Nanobody design against Branchiostoma contactin-associated protein-like 5

The target is contactin-associated protein-like 5 from Branchiostoma: MVVQCDFQEGTVITLIGHNSEARTHVKGFDGRGSYSKDVTYWNIMDQVRAVVDKSTLCKQHIKYECHRSVIFGSTDTPFAWWVTWDGRQADYWGGASPGSGQCACGQAGTCSGRCNCAVNNSTWREDSGFLSHKDDLPVTQLRFGDTGDSGEEGYYTLGKLICYP

The starting nanobody, numbered sequentially like the target: QVQLQESGGGLVQAGGSLRLSCAASGSNVSTGAMGWYRQAPGKQREFVAISINGITYYAGSVKGRFTISRDNAKNTVYLQMNSLEPEDTAVYYCNVWDADTEYWGQGTQVTVSA

Co-folded model of the target and the binder:
């Protein structure tokens, strides 16, 4: 089992990296979820889940930076989503709660809709935050769309899985 | 770069209460994870509490006695410590995650006398 430990003073925080930690450009994928990236961790999923199951808390940072591209759009079917460790399409983003259908700012009431990435204009925006519901973690796939037309694009960044004993 | 300033430590008698504060500056931590750890002399630093996404988690030894809260407008996390016991004597450290980067305060001493 290959992990990184933040063990300086007797508390062992477990970090598990993956093949998708780099900030990544998405462009040219117009259909809902037509961009797809499988997230492969340092360890097999059984080992990753064993860490999660024994941990008090796990968290994973997720960020999407958008230019004229959206996460949810106006319909019930989103353009972008992430996939849980067990293959379910998640309906929330970092900083929001499972089942909310929102990003952090939508749940907090600090943007006008569900996400900052809900406005099709020429301004770069972002939605970011920690995923913290360990029954959904880690993220195993990232899906994006709405990046096919001129000026539509985005960047995503997925952090390591970080677990507390 | 995030900077953390703890305050509110001191000497208190067993059964008493203290409230610790930690103000963060240097980044937007409203979507971050903020928490508390402690280290008694000669012992390893141990997890106390964390607040993330409006949800709180506590170490078993403090559950029911300590309450973590935060004020996102002030970028401040609090630890209300009730029913203090001598074994709670430690330096208490504030901790904040900004994405994958972890930041620590310098600590505030809490001493609980019998």
């Amino acid at each position: 089992m290959v992990v990184q430990c933040d063990f300086q003073e007797g508390t062992v925080i477990t970090l598990i990296g993956h093949n998708s930690e780099a900030r990544t450009h998405v462009k040219g994928f117009d259909g809902r979820g037509s961009y797809s990236k499988d997230v492969t961790y340092w360890n097999i999923m059984d080992q990753v889940r064993a860490v999660v199951d024994k941990s008090t808390l796990c968290k994973q940072h997720i960020k999407y930076e958008c230019h004229r591209s959206v996460i949810f759009g106006s319909t019930d079917t989103p353009f972008a989503w992430w996939v849980t460790w067990d293959g379910r399409q998640a309906d929330y983003w970092g900083g929001a709660s499972p089942g909310s259908g929102q990003c952090a700012c939508g749940q907090a009431g600090t943007c006008s809709g569900r996400c900052n990435c809900a406005v099709n204009n020429s301004t770069w925006r972002e939605d970011s935050g920690f995923l913290s519901h360990k029954d959904d973690l880690p993220v195993t796939q990232l899906r994006f769309g709405d990046t096919g037309d001129s000026g539509e694009e985005g960047y995503y960044t997925l952090g390591k899985l970080i677990c507390y004993p | 770069q995030v900077q953390l300033q703890e305050s509110g430590g001191g000497l208190v008698q067993a059964g008493g209460s203290l409230r610790l504060s930690c103000a963060a500056s240097g980044s937007n931590v409203s979507t971050g994870a903020m928490g508390w750890y402690r280290q008694a002399p000669g012992k390893q630093r141990e997890f106390v509490a964390i607040s993330i996404n409006g949800i709180t988690y506590y170490a078993g030894s403090v559950k029911g006695r300590f309450t973590i809260s935060r004020d996102n407008a002030k970028n401040t996390v609090y630890l209300q410590m009730n029913s203090l016991e001598p074994e709670d004597t430690a330096v208490y450290y504030c901790n904040v995650w900004d994405a994958d980067t972890e930041y620590w305060g310098q600590g505030t001493q809490v001493t609980v006398s019998a």

None of these binders has been made or tested; all structures and binding effects are predictions.

The first variant combines N53Y in the binder's CDR2 with A99N in CDR3. N53 lies against target G95 and hydrogen-bonds to target S132 and the F130 backbone, while A99 touches target H61. The pair is predicted to bind far worse, and the start remains the working design. No reliable pose emerges. Tyrosine probably cannot reproduce asparagine's short-reach hydrogen bonds, though either replacement could be responsible.

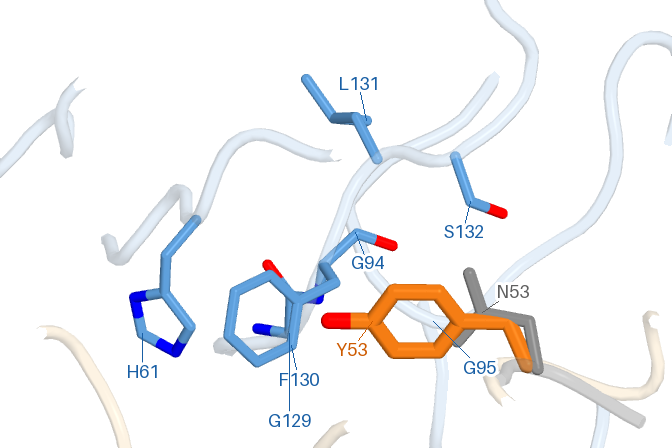
N53Y near target G95, F130 and S132, with the old side chain gray, the new one orange and target residues blue. The close-ups each come from a single predicted structure, whose polar contacts are dashed; some don't hold up in repeat predictions, and the text doesn't count them.

Next come Y57F in CDR2 and E102D in CDR3. Binder Y57 rests on target T56 and L57, both in a strand, and binder E102 sits near the like-charged target D6. By the score, this variant is far inferior. Its placement is uncertain. Phenylalanine removes only a hydroxyl and aspartate shortens the side chain while keeping its charge, so the earlier contacts do not explain so large a loss.

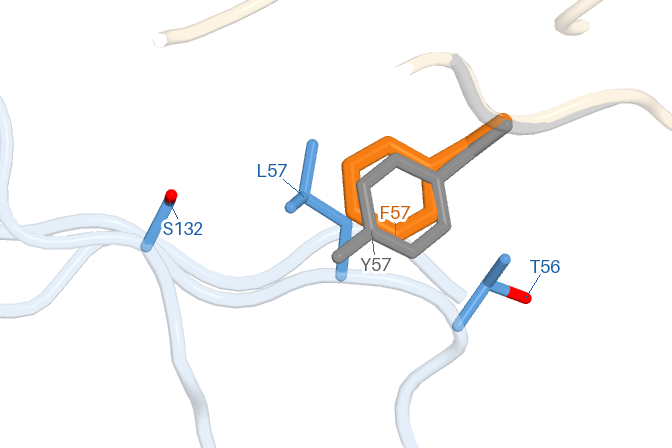
Y57F with target T56, L57 and S132.

I55L in CDR2 is paired with D100Q in CDR3. Binder I55 has no lasting target contact. Binder D100 touches target G159 and K160 and hydrogen-bonds to the K160 backbone, but also lies near the acidic target E21. Predicted binding is better, and this becomes the working design. L55 likewise makes no lasting contact, and Q100 keeps only G159. Relief of charge repulsion may outweigh the lost hydrogen bond, although neither replacement is tried alone.

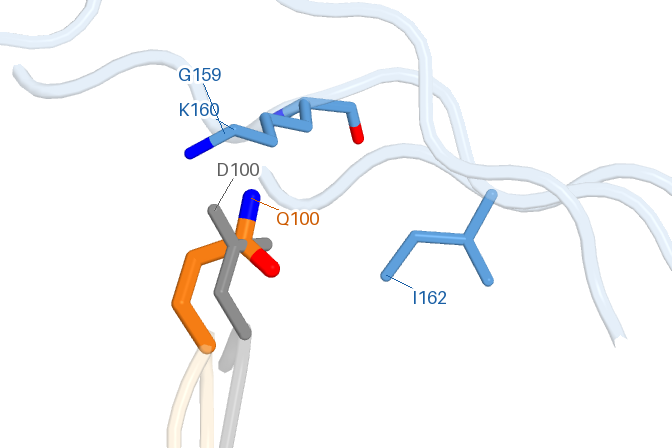
D100Q with target G159, K160 and I162.

Y57N, by itself, replaces the binder ring that covers target T56 and L57. The variant is far inferior to the working design by the score. The model cannot place it with confidence. A small amide probably cannot supply the broad surface that tyrosine lays against the target leucine.

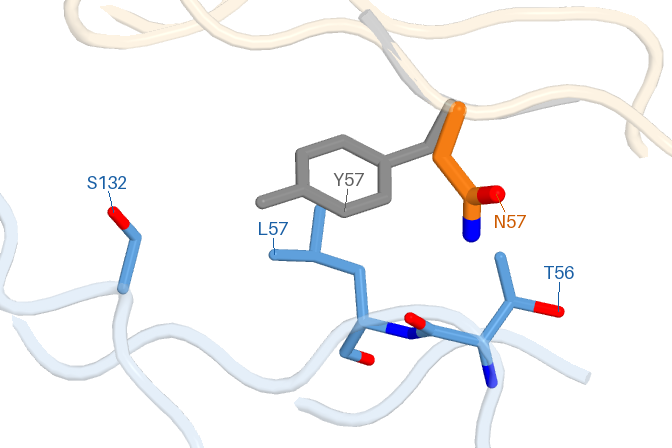
Y57N beside target T56, L57 and S132.

I50W enlarges a CDR2 residue that, in the working design, contacts target L57 and Y164. Binding is predicted to be much worse. With no dependable pose, the cause is an inference: tryptophan keeps the hydrophobic character but may be too bulky for the space that isoleucine fills.

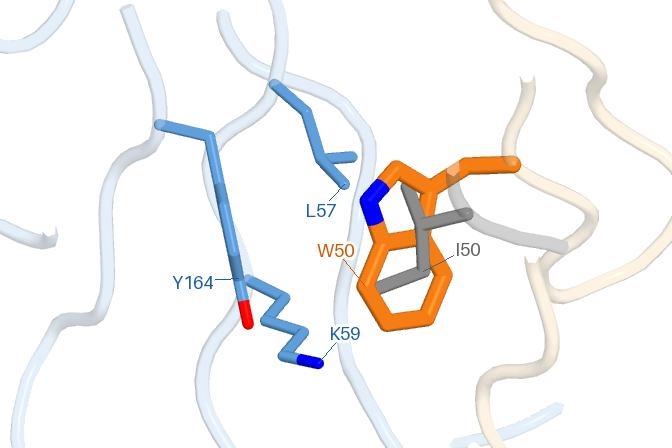
I50W with target L57, K59 and Y164.

In CDR1, G32V adds a side chain where the binder's glycine only grazes target F130. The score rates the result far inferior. The binder shifts on the target, V32 brushes target T56 instead, and binder framework residue F47 loses its contact with target Y164. Valine branches close to the backbone, which may be hard to accommodate here without moving the binder.

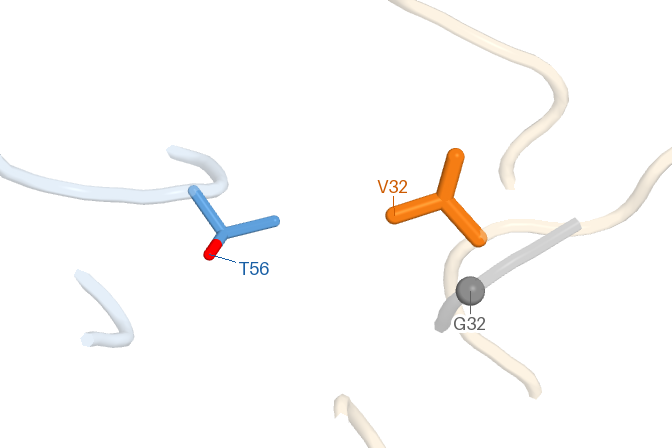
G32V near target T56, with the earlier binder laid onto the new pose.

A99G removes the binder methyl group that meets target H61. This variant is predicted to bind far worse, and it has no well-defined position on the target. Glycine gives up that small contact and allows CDR3 more backbone freedom, either of which could account for the loss.

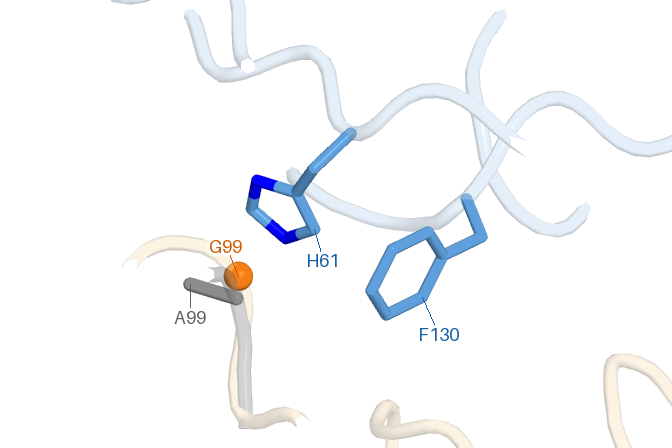
A99G with target H61 and F130.

Another variant combines L55I and Q100H. Binder L55 has no persistent contact, while Q100 lies against target G159. By the score it is far inferior to the working design. No trustworthy pose is found. Since I55 simply restores the starting residue, histidine is the likelier cause, perhaps because its rigid ring fits this target loop less well than a flexible amide.

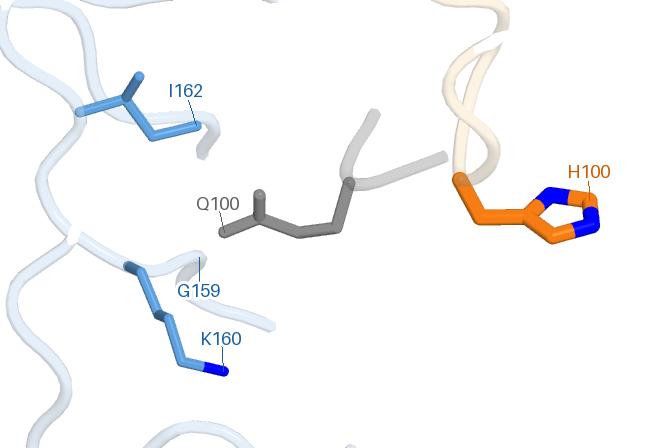
Q100H with target G159, K160 and I162.

Y57L and A99P together alter the binder residues that meet target T56 and L57 at one site and H61 at the other. The prediction is for much worse binding. The arrangement of the complex is left unresolved. Leucine lacks tyrosine's flat face and hydroxyl, and proline constrains the CDR3 backbone, but their effects cannot be separated.

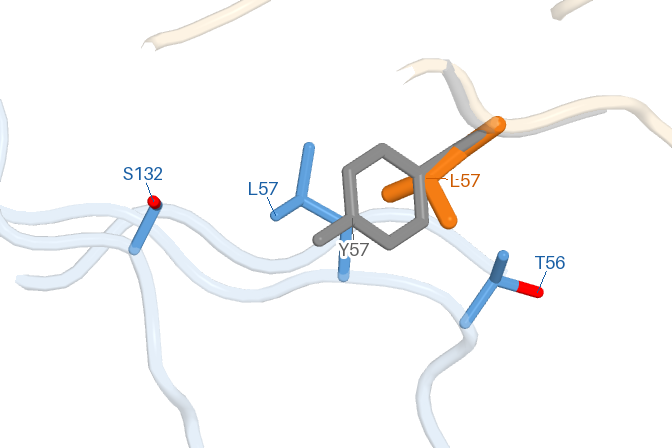
Y57L with target T56, L57 and S132.

Y58D puts an acid at a CDR2 position whose tyrosine makes only glancing contact with target T56. Predicted binding is about the same, and the working design keeps Y58. D58 has no consistent target contact, and binder A33 loses its contact with target F130. Position 58 appears peripheral, unlike its neighbor Y57.

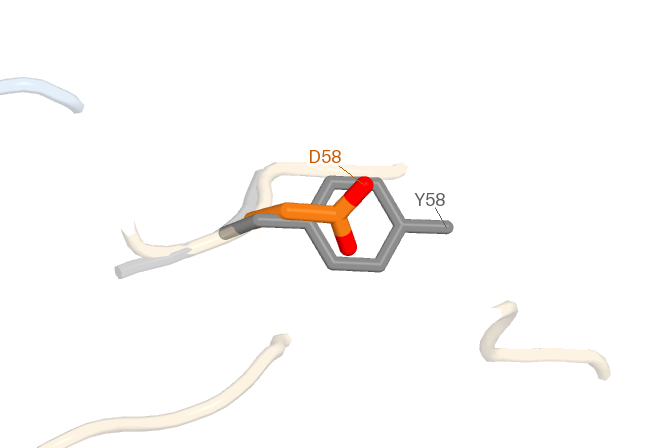
Y58D, with no target residue close enough to be drawn.

G32Y places an aromatic ring at the CDR1 glycine that skims target F130. The variant comes out far inferior by the score. It yields no credible pose, so nothing supports stacking between the two rings. A large, rigid side chain may instead crowd this part of the interface.

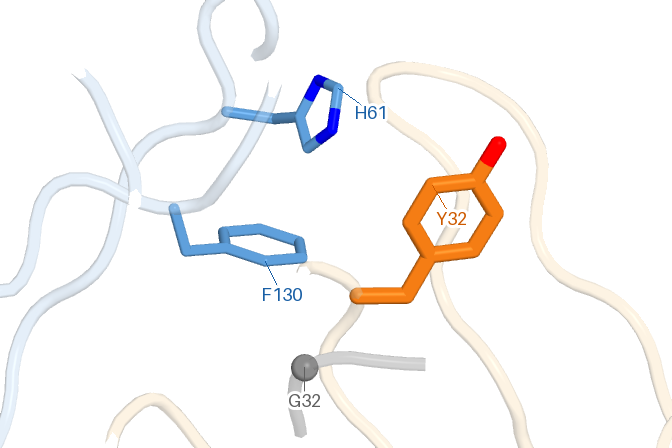
G32Y with target H61 and F130.

Y57W is then combined with E102I. Binder Y57 lies on target T56 and L57, and in the working design E102 only lightly touches target I13. The combination is predicted to bind far worse. Its pose is unreliable. Tryptophan may be too large for the tyrosine site, or isoleucine may suit CDR3 poorly; the variant does not distinguish these possibilities.

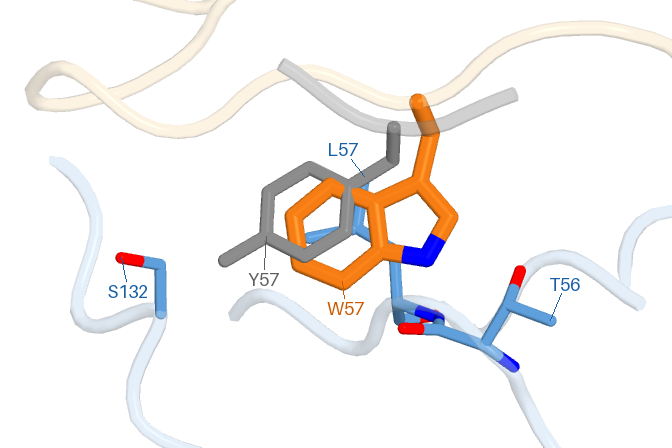
Y57W with target T56, L57 and S132.

G32Q gives the same CDR1 glycine, in faint contact with target F130, a long polar side chain. This variant is superior by the score and becomes the working design. Q32 makes no sustained target contact, but binder F47 gains one with target P165. The benefit therefore seems indirect. Flexible glutamine may turn away where valine and tyrosine cannot and let the binder settle, though the contacts do not establish this.

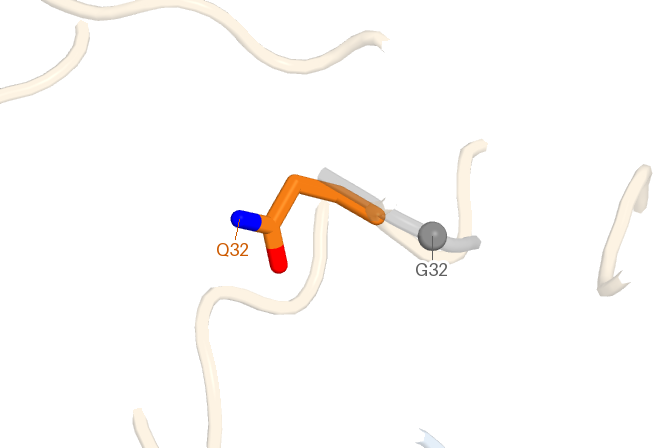
G32Q, with no target residue near enough to appear.

I50E introduces a charge where the binder's isoleucine meets target L57 and Y164. Against the new working design, predicted binding is far worse. The model settles on no clear pose. Burying a carboxylate against these largely nonpolar side chains is probably costly, even with target K59 nearby. Together with I50W, this suggests that both size and hydrophobicity matter here.

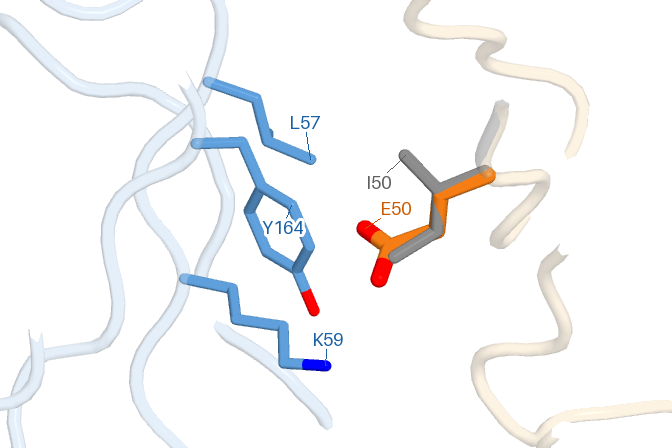
I50E with target L57, K59 and Y164.

I52N and Y57S make two CDR2 residues polar and compact. Binder I52 touches target L57, K59, F130 and S132, and Y57 covers target T56 and L57. The score marks this variant as far inferior. It cannot be positioned reliably. Both replacements remove nonpolar surface around target L57, a plausible cause, although the share due to I52N is unknown.

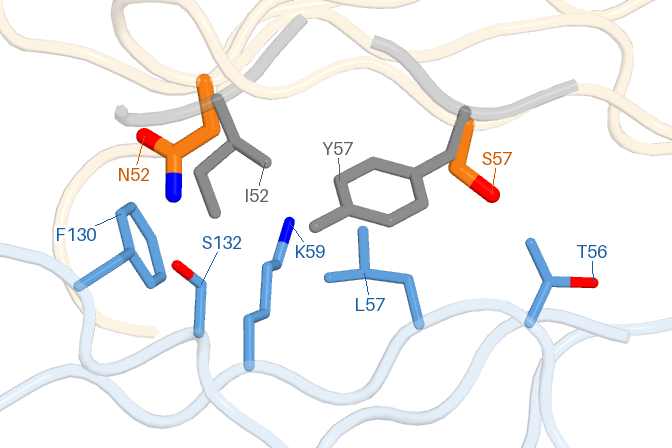
I52N and Y57S with target T56, L57, K59, F130 and S132.

The best design overall carries G32Q, I55L and D100Q. It is predicted to bind far better than the start, with moderate confidence in its modelled interface.

Its sequence is: QVQLQESGGGLVQAGGSLRLSCAASGSNVSTQAMGWYRQAPGKQREFVAISINGLTYYAGSVKGRFTISRDNAKNTVYLQMNSLEPEDTAVYYCNVWDAQTEYWGQGTQVTVSA

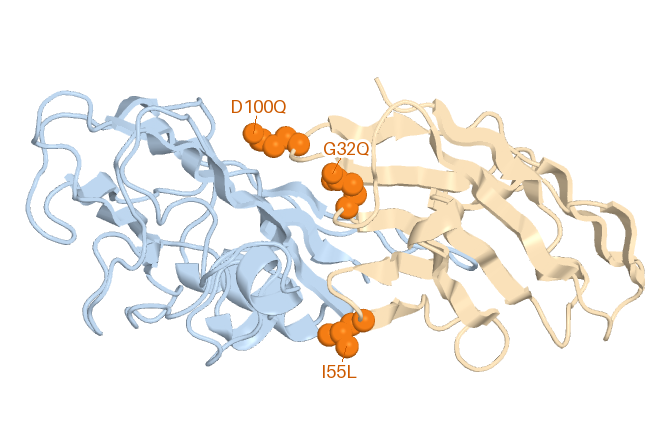
The final complex, with the target pale blue, the binder pale orange and the side chains that differ from the start as orange spheres.

The predictions favor a binder that covers target L57, F130 and Y164 with closely fitting nonpolar side chains. Binder I50 and I52 supply medium aliphatic groups, and Y57 lies over target T56 and L57. Every variant that replaces this tyrosine is predicted to bind far worse, though only Y57N isolates the position. Binder W97 contacts target K59, F130 and I162 and hydrogen-bonds to Y164, while binder A33 meets target F130 and binder F47 meets target Y164 and P165. These three binder residues are never varied, so the case for keeping them rests on their contacts.

Around that core, the predictions favor keeping binder N53 for its hydrogen bonds to target S132 and the F130 backbone, and a small alanine at 99 against target H61. Neutral, flexible glutamine is preferred at binder position 32 and, on evidence from a paired replacement, at 100, where an acid lies near target E21. Position 58 tolerates aspartate without gain. The predictions argue against extra bulk or an acid at binder position 50, valine or tyrosine at 32, a small polar residue at 57, glycine at 99 and, less certainly, histidine at 100.